Side-chain swaps in a nanobody against a YlbF family regulator

The target was a YlbF family regulator from an Erysipelotrichaceae bacterium, possibly a single domain of it.

Target sequence: MDKIILKAKELKAAIDQTSEMKEYLKNKECLENSQEVIELKHHIANLKAQGKLTEAHNLEEIYHAHPLVNNYELSREALCQLLKTIETIIK

Starting nanobody, numbered sequentially along the chain: QVQLQESGGGLVQAGGSLRLSCVASGRSLSTYTMVWFRQAPGKERKFVAAIDSIGPWYAESVKGRFTISRDNAKNTVHLQMNSLKPEDTAVYYCHSISARLEESYWGKGTQVTVSS

In silico complex, binder last:
């Protein structure tokens, strides 16, 4: 028990030091602090709620191509692939 | 209340260049996201380029060939289109968005035709 838990903590510390985790956390913070991106996301949700689906679709194209969103999504995928590799080793 | 007027479209040979302009009237759009879309015959309107306070961004199909820029003093947005290809043939629309004010406006479009 204690030895397995210690090894799990060591694995987490190693994951936290990877470029994948560092890049993901950096991009997540940049995205979450962008008022322009936050407002765009809320505007898209409001348009969908109003049934303005064509207009919402146009804004979604813009949103997903936005540098902060794109960087976040790419780094999240890279981290996800790292974690899946680790999962395969443990399973 | 805001009117957008595009200009600069036309016919050009493949490999050529065009510069589109979109002039806004009614109010300053310096805090708006300005966007170019295009629509080829029989297809949906597609994102081309956008610019906000952070800077410009582009659809993958035009990166390195097109440049969006903004002149806030003239309330104008430009799209410099270089190395044009026949697949760039479309009606190009200027679009302005204020997510904060929940406003958006479309121009009437300008035709760009690229011959092979």
């Amino acid at each position: 028990m204690d030895k397995i838990i210690l090894k799990a903590k060591e694995l987490k510390a190693a994951i936290d030091q990877t470029s994948e985790m560092k890049e993901y956390l950096k991009n997540k913070e940049c995205l979450e602090n962008s008022q322009e991106v936050i407002e765009l996301k809320h505007h898209i949700a409001n348009l969908k709620a109003q049934g303005k689906l064509t207009e919402a679709h146009n804004l979604e194209e813009i949103y997903h191509a936005h540098p902060l969103v794109n960087n976040y999504e790419l780094s999240r995928e890279a981290l996800c692939q790292l974690l899946k590799t680790i999962e395969t080793i443990i399973k | 209340q805001v009117q957008l007027q595009e200009s600069g479209g036309g016919l050009v040979q493949a490999g050529g260049s065009l510069r589109l302009s979109c002039v806004a009237s009614g109010r300053s759009l310096s805090t708006y996201t300005m966007v170019w879309f295009r629509q080829a015959p029989g297809k949906e309107r597609k994102f081309v380029a956008a610019i906000d306070s952070i800077g410009p961004w582009y659809a993958e199909s035009v990166k390195g060939r097109f440049t969006i820029s903004r002149d806030n003093a003239k309330n104008t947005v430009h799209l410099q289109m270089n190395s044009l290809k026949p697949e760039d043939t479309a009606v190009y629309y200027c679009h302005s968005i204020s997510a904060r004010l929940e406003e958006s406006y479309w121009g009437k479009g300008t035709q760009v035709t690229v011959s092979s």

All structures and outcomes here were predicted by a model rather than measured, and real binding may differ.

The first step was A99S in the binder's CDR3, where the alanine rested against target E39 and H43. The predicted call was better. Serine kept both contacts and added a hydrogen bond to H43, probably gaining a polar partner for very little extra bulk. This variant became the parent sequence.

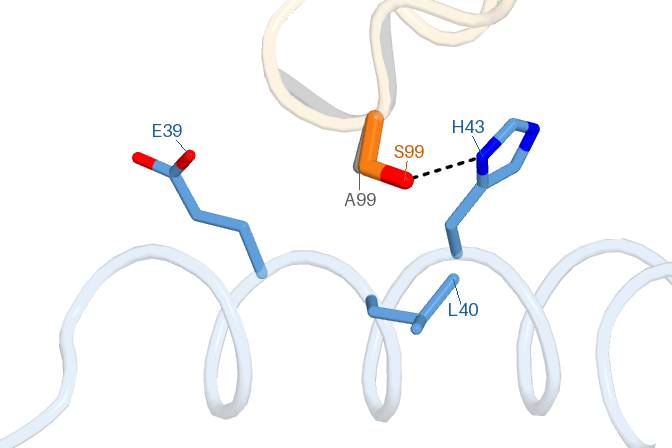
A99S beside target E39, L40 and H43, with the old side chain gray, the new one orange and target residues blue. These views use one predicted model apiece and draw its polar contacts as dashes; the discussion ignores those that don't recur across predictions.

S104I, also in CDR3, removed a serine that hydrogen-bonded to target E55. Predicted affinity fell sharply, and the model could not place the nanobody with any confidence. Losing the hydroxyl may have mattered in this sequence, but there was no reliable structure to check. The swap was dropped.

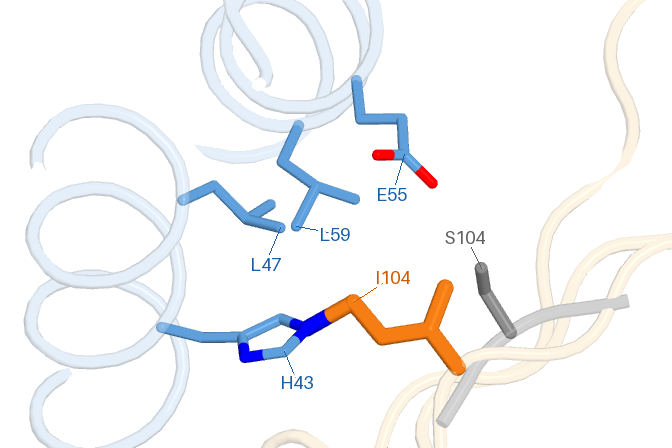
S104I with target H43, L47, E55 and L59.

P56D replaced a CDR2 proline that only grazed target P67. The modeled complex was about as tight as with the parent sequence, which stayed in place. The aspartate found no lasting partner, and the proline had apparently contributed little.

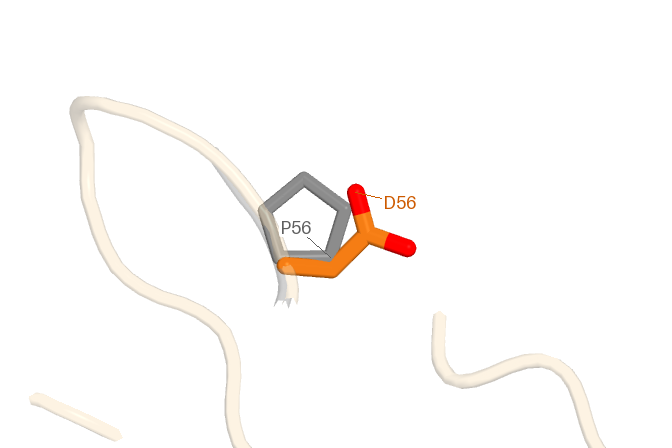
P56D, with no target residue near enough to draw.

Next came V35W, at a CDR1 valine lying against target I62. It was predicted to reduce binding greatly and was discarded. No dependable binding mode emerged, plausibly because an indole could not fit where the valine had met I62.

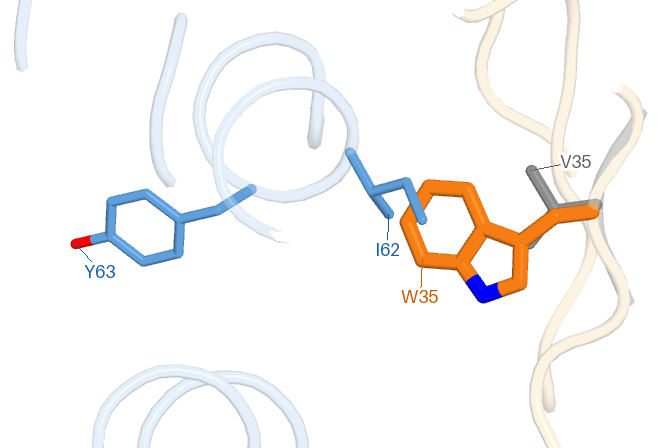
V35W laid onto the earlier design's pose, with target I62 and Y63.

S53V/S98R/S99R changed three serines. In CDR2, S53 hydrogen-bonded to target E36. In CDR3, S98 brushed target H43, while S99 contacted E39 and bonded to H43. In the model the complex was strongly destabilized, with no trustworthy pose, and the set was rejected. Lost hydrogen bonds or crowding by the arginines could have been responsible, but no single swap could be blamed.

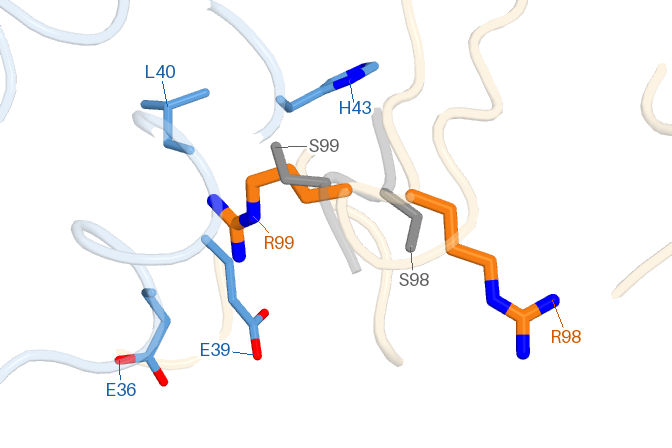
S99R and S98R with target E36, E39, L40 and H43.

P56L returned to the binder proline at the fringe of target P67. The computed call was worse, so proline stayed. Leucine made the same glancing contact, leaving the loss unexplained by the interface.

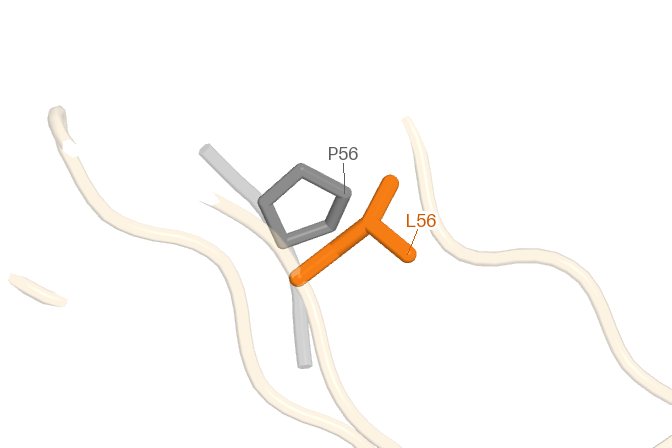
P56L, with no target residue within drawing range.

I97P replaced the CDR3 isoleucine that leaned on target L59. Predicted affinity dropped steeply, and the swap was set aside. Proline still reached L59, but binder S99 lost its hold on target H43 and binder R100 left target E39. A new bond from binder S98 to H43 and a contact from binder D52 to target E36 did not compensate. Proline restricts the backbone and lacks an amide hydrogen, so it probably distorted the loop.

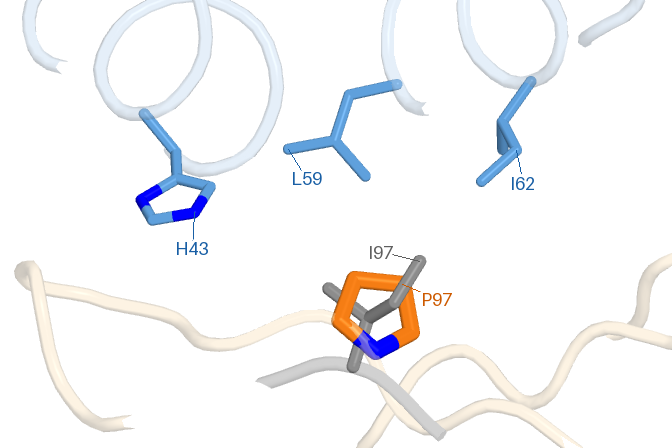
I97P with target H43, L59 and I62.

V35M put a flexible side chain in place of the binder valine against target I62. The complex was expected to be far looser than with the parent sequence, and its geometry was uncertain. With both methionine and tryptophan rejected, this site seemed to have little room beyond a valine.

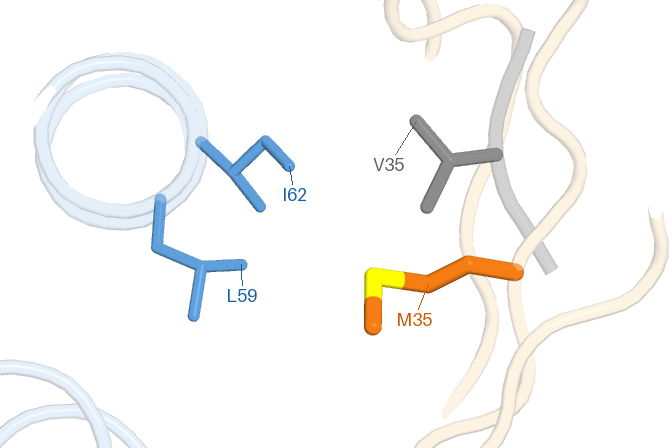
V35M with target L59 and I62.

R100K exchanged the CDR3 arginine lying alongside target E39 for another cation. It did essentially nothing to predicted binding and was not kept. Lysine made the same contact, suggesting that the guanidinium group had no special role.

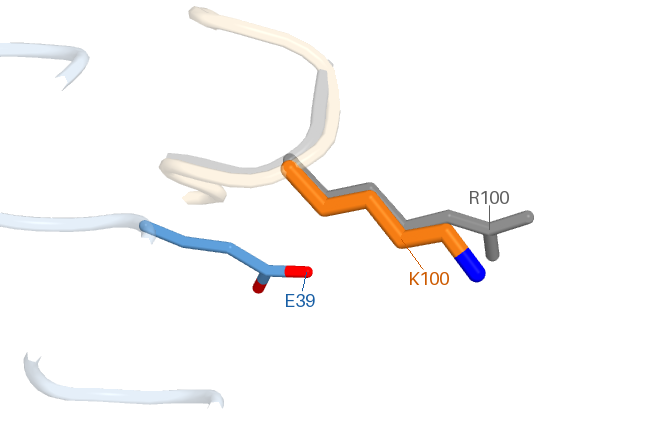
R100K with target E39.

I97Y placed an aromatic ring where the binder's isoleucine met target L59. When it was modeled, the complex was stabilized. Tyrosine kept L59 and extended to target L40 and I62, while W106 in the binder's framework gained contact with target N58. The ring probably covered this hydrophobic patch more fully, and the variant became the parent sequence.

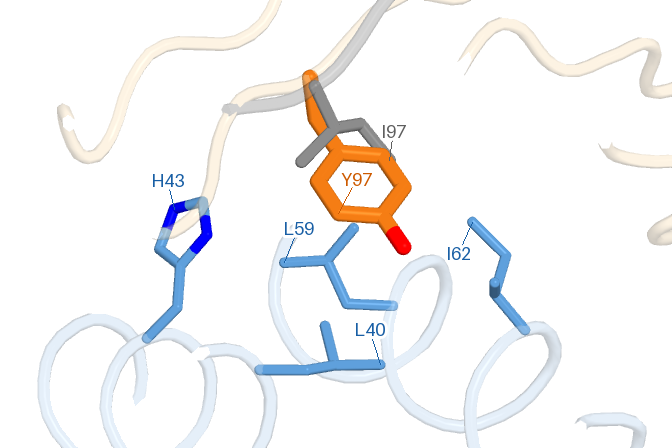
I97Y with target L40, H43, L59 and I62.

D52Y removed a CDR2 aspartate that sat against target E36, two negative charges side by side. The predicted call was no difference, and the parent sequence stood. Tyrosine lay against E36 and binder I54 picked up target L68, yet neither these contacts nor removal of the like charge brought a net gain.

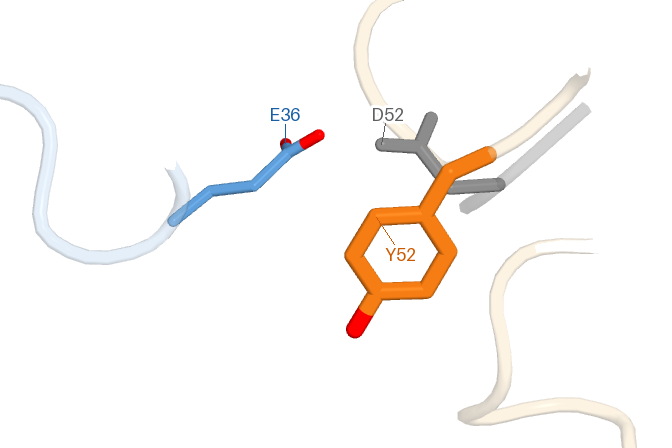
D52Y with target E36.

S99W replaced the binder serine that touched target E39 and hydrogen-bonded to H43. Computed affinity decreased greatly, and the swap was abandoned. The model settled on no clear arrangement, most likely because tryptophan was too large for a site that had accepted alanine and serine.

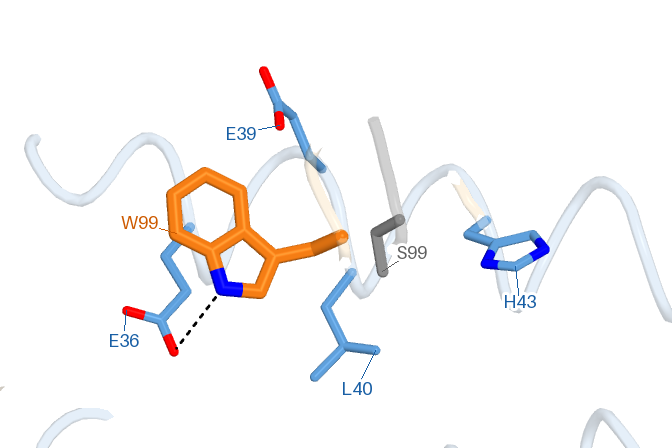
S99W with target E36, E39, L40 and H43.

S99T added just a methyl group to that same serine beside target E39 and H43. The complex was predicted to be much looser, so serine stayed. Threonine touched target E39, L40 and H43, but its hydrogen bond went to E39 instead of H43, and binder E102 lost its bond to target N46. Even a small branch seemed enough to shift the loop, despite the added contact with L40.

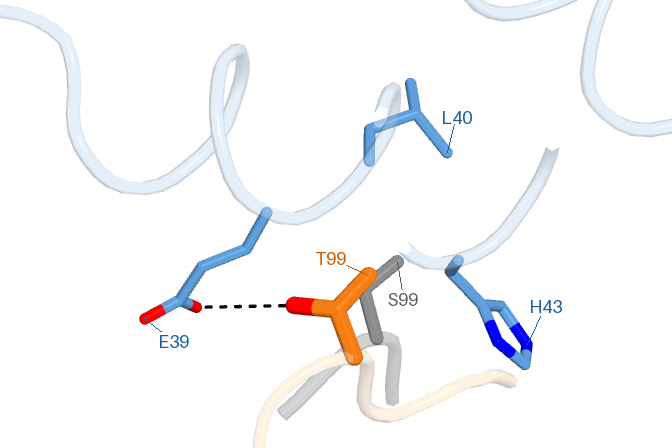
S99T with target E39, L40 and H43.

D52R reversed the charge of the binder aspartate next to target E36. It was predicted to reduce binding and was not retained. Arginine did form a salt bridge with E36, so the contacts did not explain the loss. Ordering and desolvating a long charged side chain may have cost more than the pairing returned.

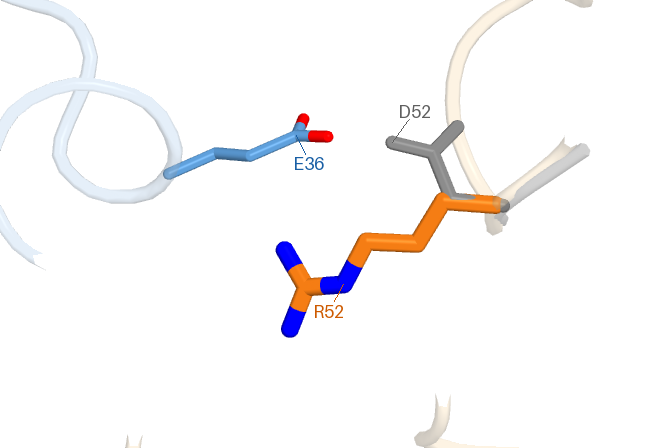
D52R with target E36.

W57I/Y58W/R100Y altered both CDR2 and CDR3. Binder W57 lay across target I62, A65, H66 and P67 and hydrogen-bonded to the I62 backbone, whereas Y58 only skimmed target A65 and R100 only skimmed target E39. The modeled complex was severely destabilized, with no credible docking, and the set was dropped. W57I was the natural suspect, since isoleucine offers neither the indole's broad face nor its NH, but it was not tested alone.

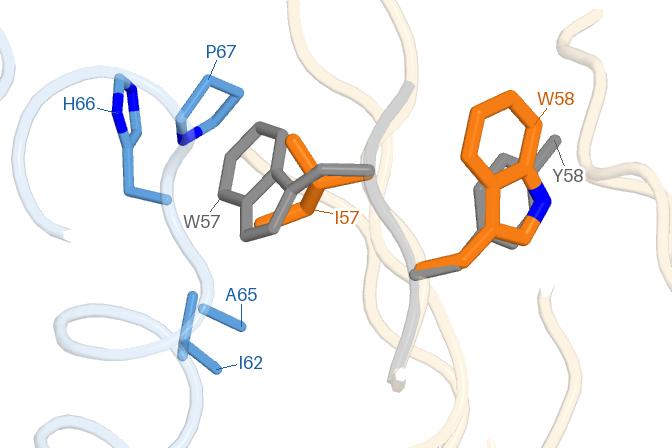
W57I and Y58W laid onto the earlier design's pose, with target I62, A65, H66 and P67.

S104I was then tried on the parent sequence carrying Y97, in which S104 had no persistent target contact. The predicted call was better, and the variant became the parent sequence. Isoleucine nestled against target H43, L47, E55 and L59. The same swap had done very badly earlier, and I97Y was the only difference between the backgrounds. Tyrosine may have reseated CDR3 so that the serine's bond to E55 was dispensable and a hydrophobic side chain could fit.

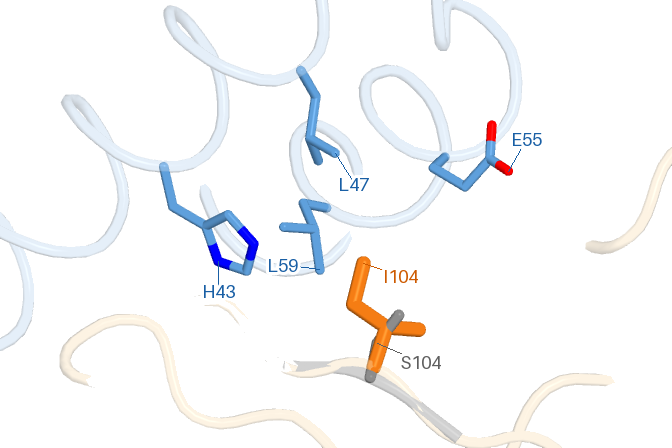
S104I with target H43, L47, E55 and L59.

E102R reversed the charge of a CDR3 glutamate that contacted target H43 and N46 and hydrogen-bonded to the latter. Predicted affinity was maintained, and the parent sequence was unchanged. Arginine kept only H43, and binder R100 lost touch with target E39, so the surrendered contacts were probably not essential.

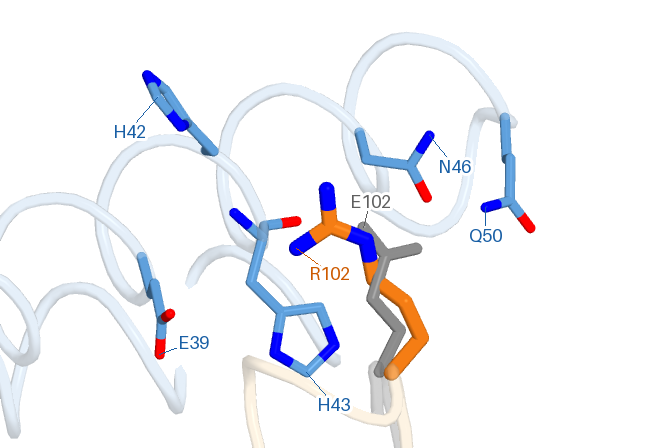
E102R with target E39, H42, H43, N46 and Q50.

D52N/G55I/E102R combined that swap with two in CDR2. Binder D52 was still near the like charge of target E36, G55 had no regular target contact, and E102 engaged target H43 and N46. The complex was predicted to be tighter than with the parent sequence, and all three swaps were kept. N52 lay against E36 and hydrogen-bonded to it, I55 just reached target P67, and R102 rested on H43. Trading repulsion for a hydrogen bond at nearly constant size was a plausible benefit. Since E102R alone had been neutral, the CDR2 swaps probably contributed, but neither was tested separately.

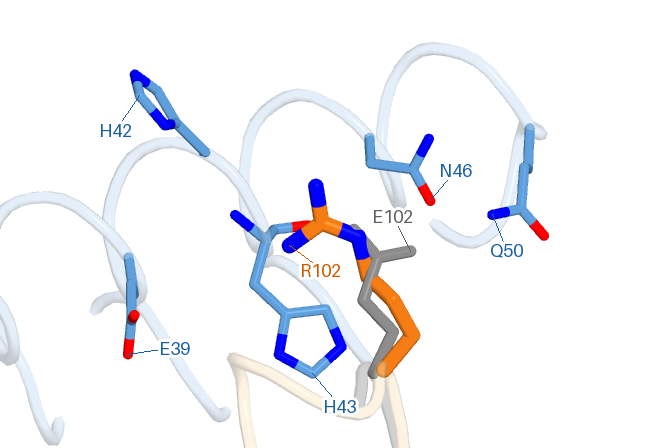
E102R with target E39, H42, H43, N46 and Q50.

The best design overall therefore carried D52N/G55I/I97Y/A99S/E102R/S104I. It was predicted to bind far better than the starting nanobody, with a confidently modeled interface.

Final sequence: QVQLQESGGGLVQAGGSLRLSCVASGRSLSTYTMVWFRQAPGKERKFVAAINSIIPWYAESVKGRFTISRDNAKNTVHLQMNSLKPEDTAVYYCHSYSSRLREIYWGKGTQVTVSS

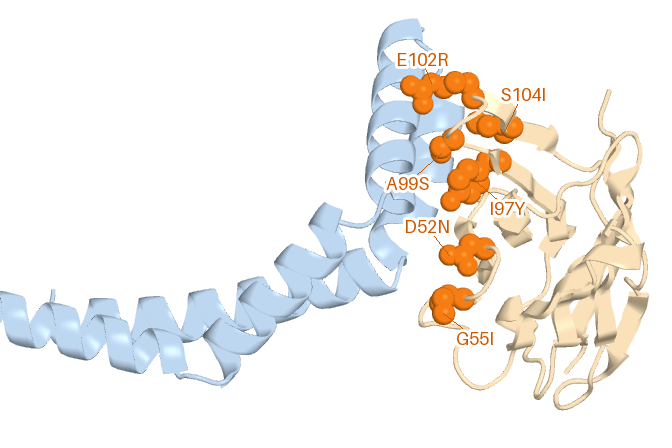
The whole final complex, with the target pale blue, the binder pale orange and side chains that differ from the start as orange spheres.

The predictions favored a binder that covered the target's helical hydrophobic patch at L40, L59 and I62. That meant an aromatic tyrosine at binder position 97, a compact valine at 35 and, once Y97 was present, an isoleucine at 104 against target H43 and L59. Framework residues F37, F47 and W106 extended the interface over target N58, E61, I62 and A65, though they were never varied. Binder W57, spanning target I62 and A65 to P67, also looked worth preserving.

At the polar sites, the model favored a small serine at binder position 99 to hydrogen-bond with target H43. The best design faced target E36 with a neutral asparagine at 52, although that swap's own contribution remained uncertain. Binder positions 100 and 102 tolerated the charged replacements tried singly. The predictions argued against larger residues at 35, branching or bulk at 99, proline at 97, leucine at 56 and arginine at 52, even with its salt bridge.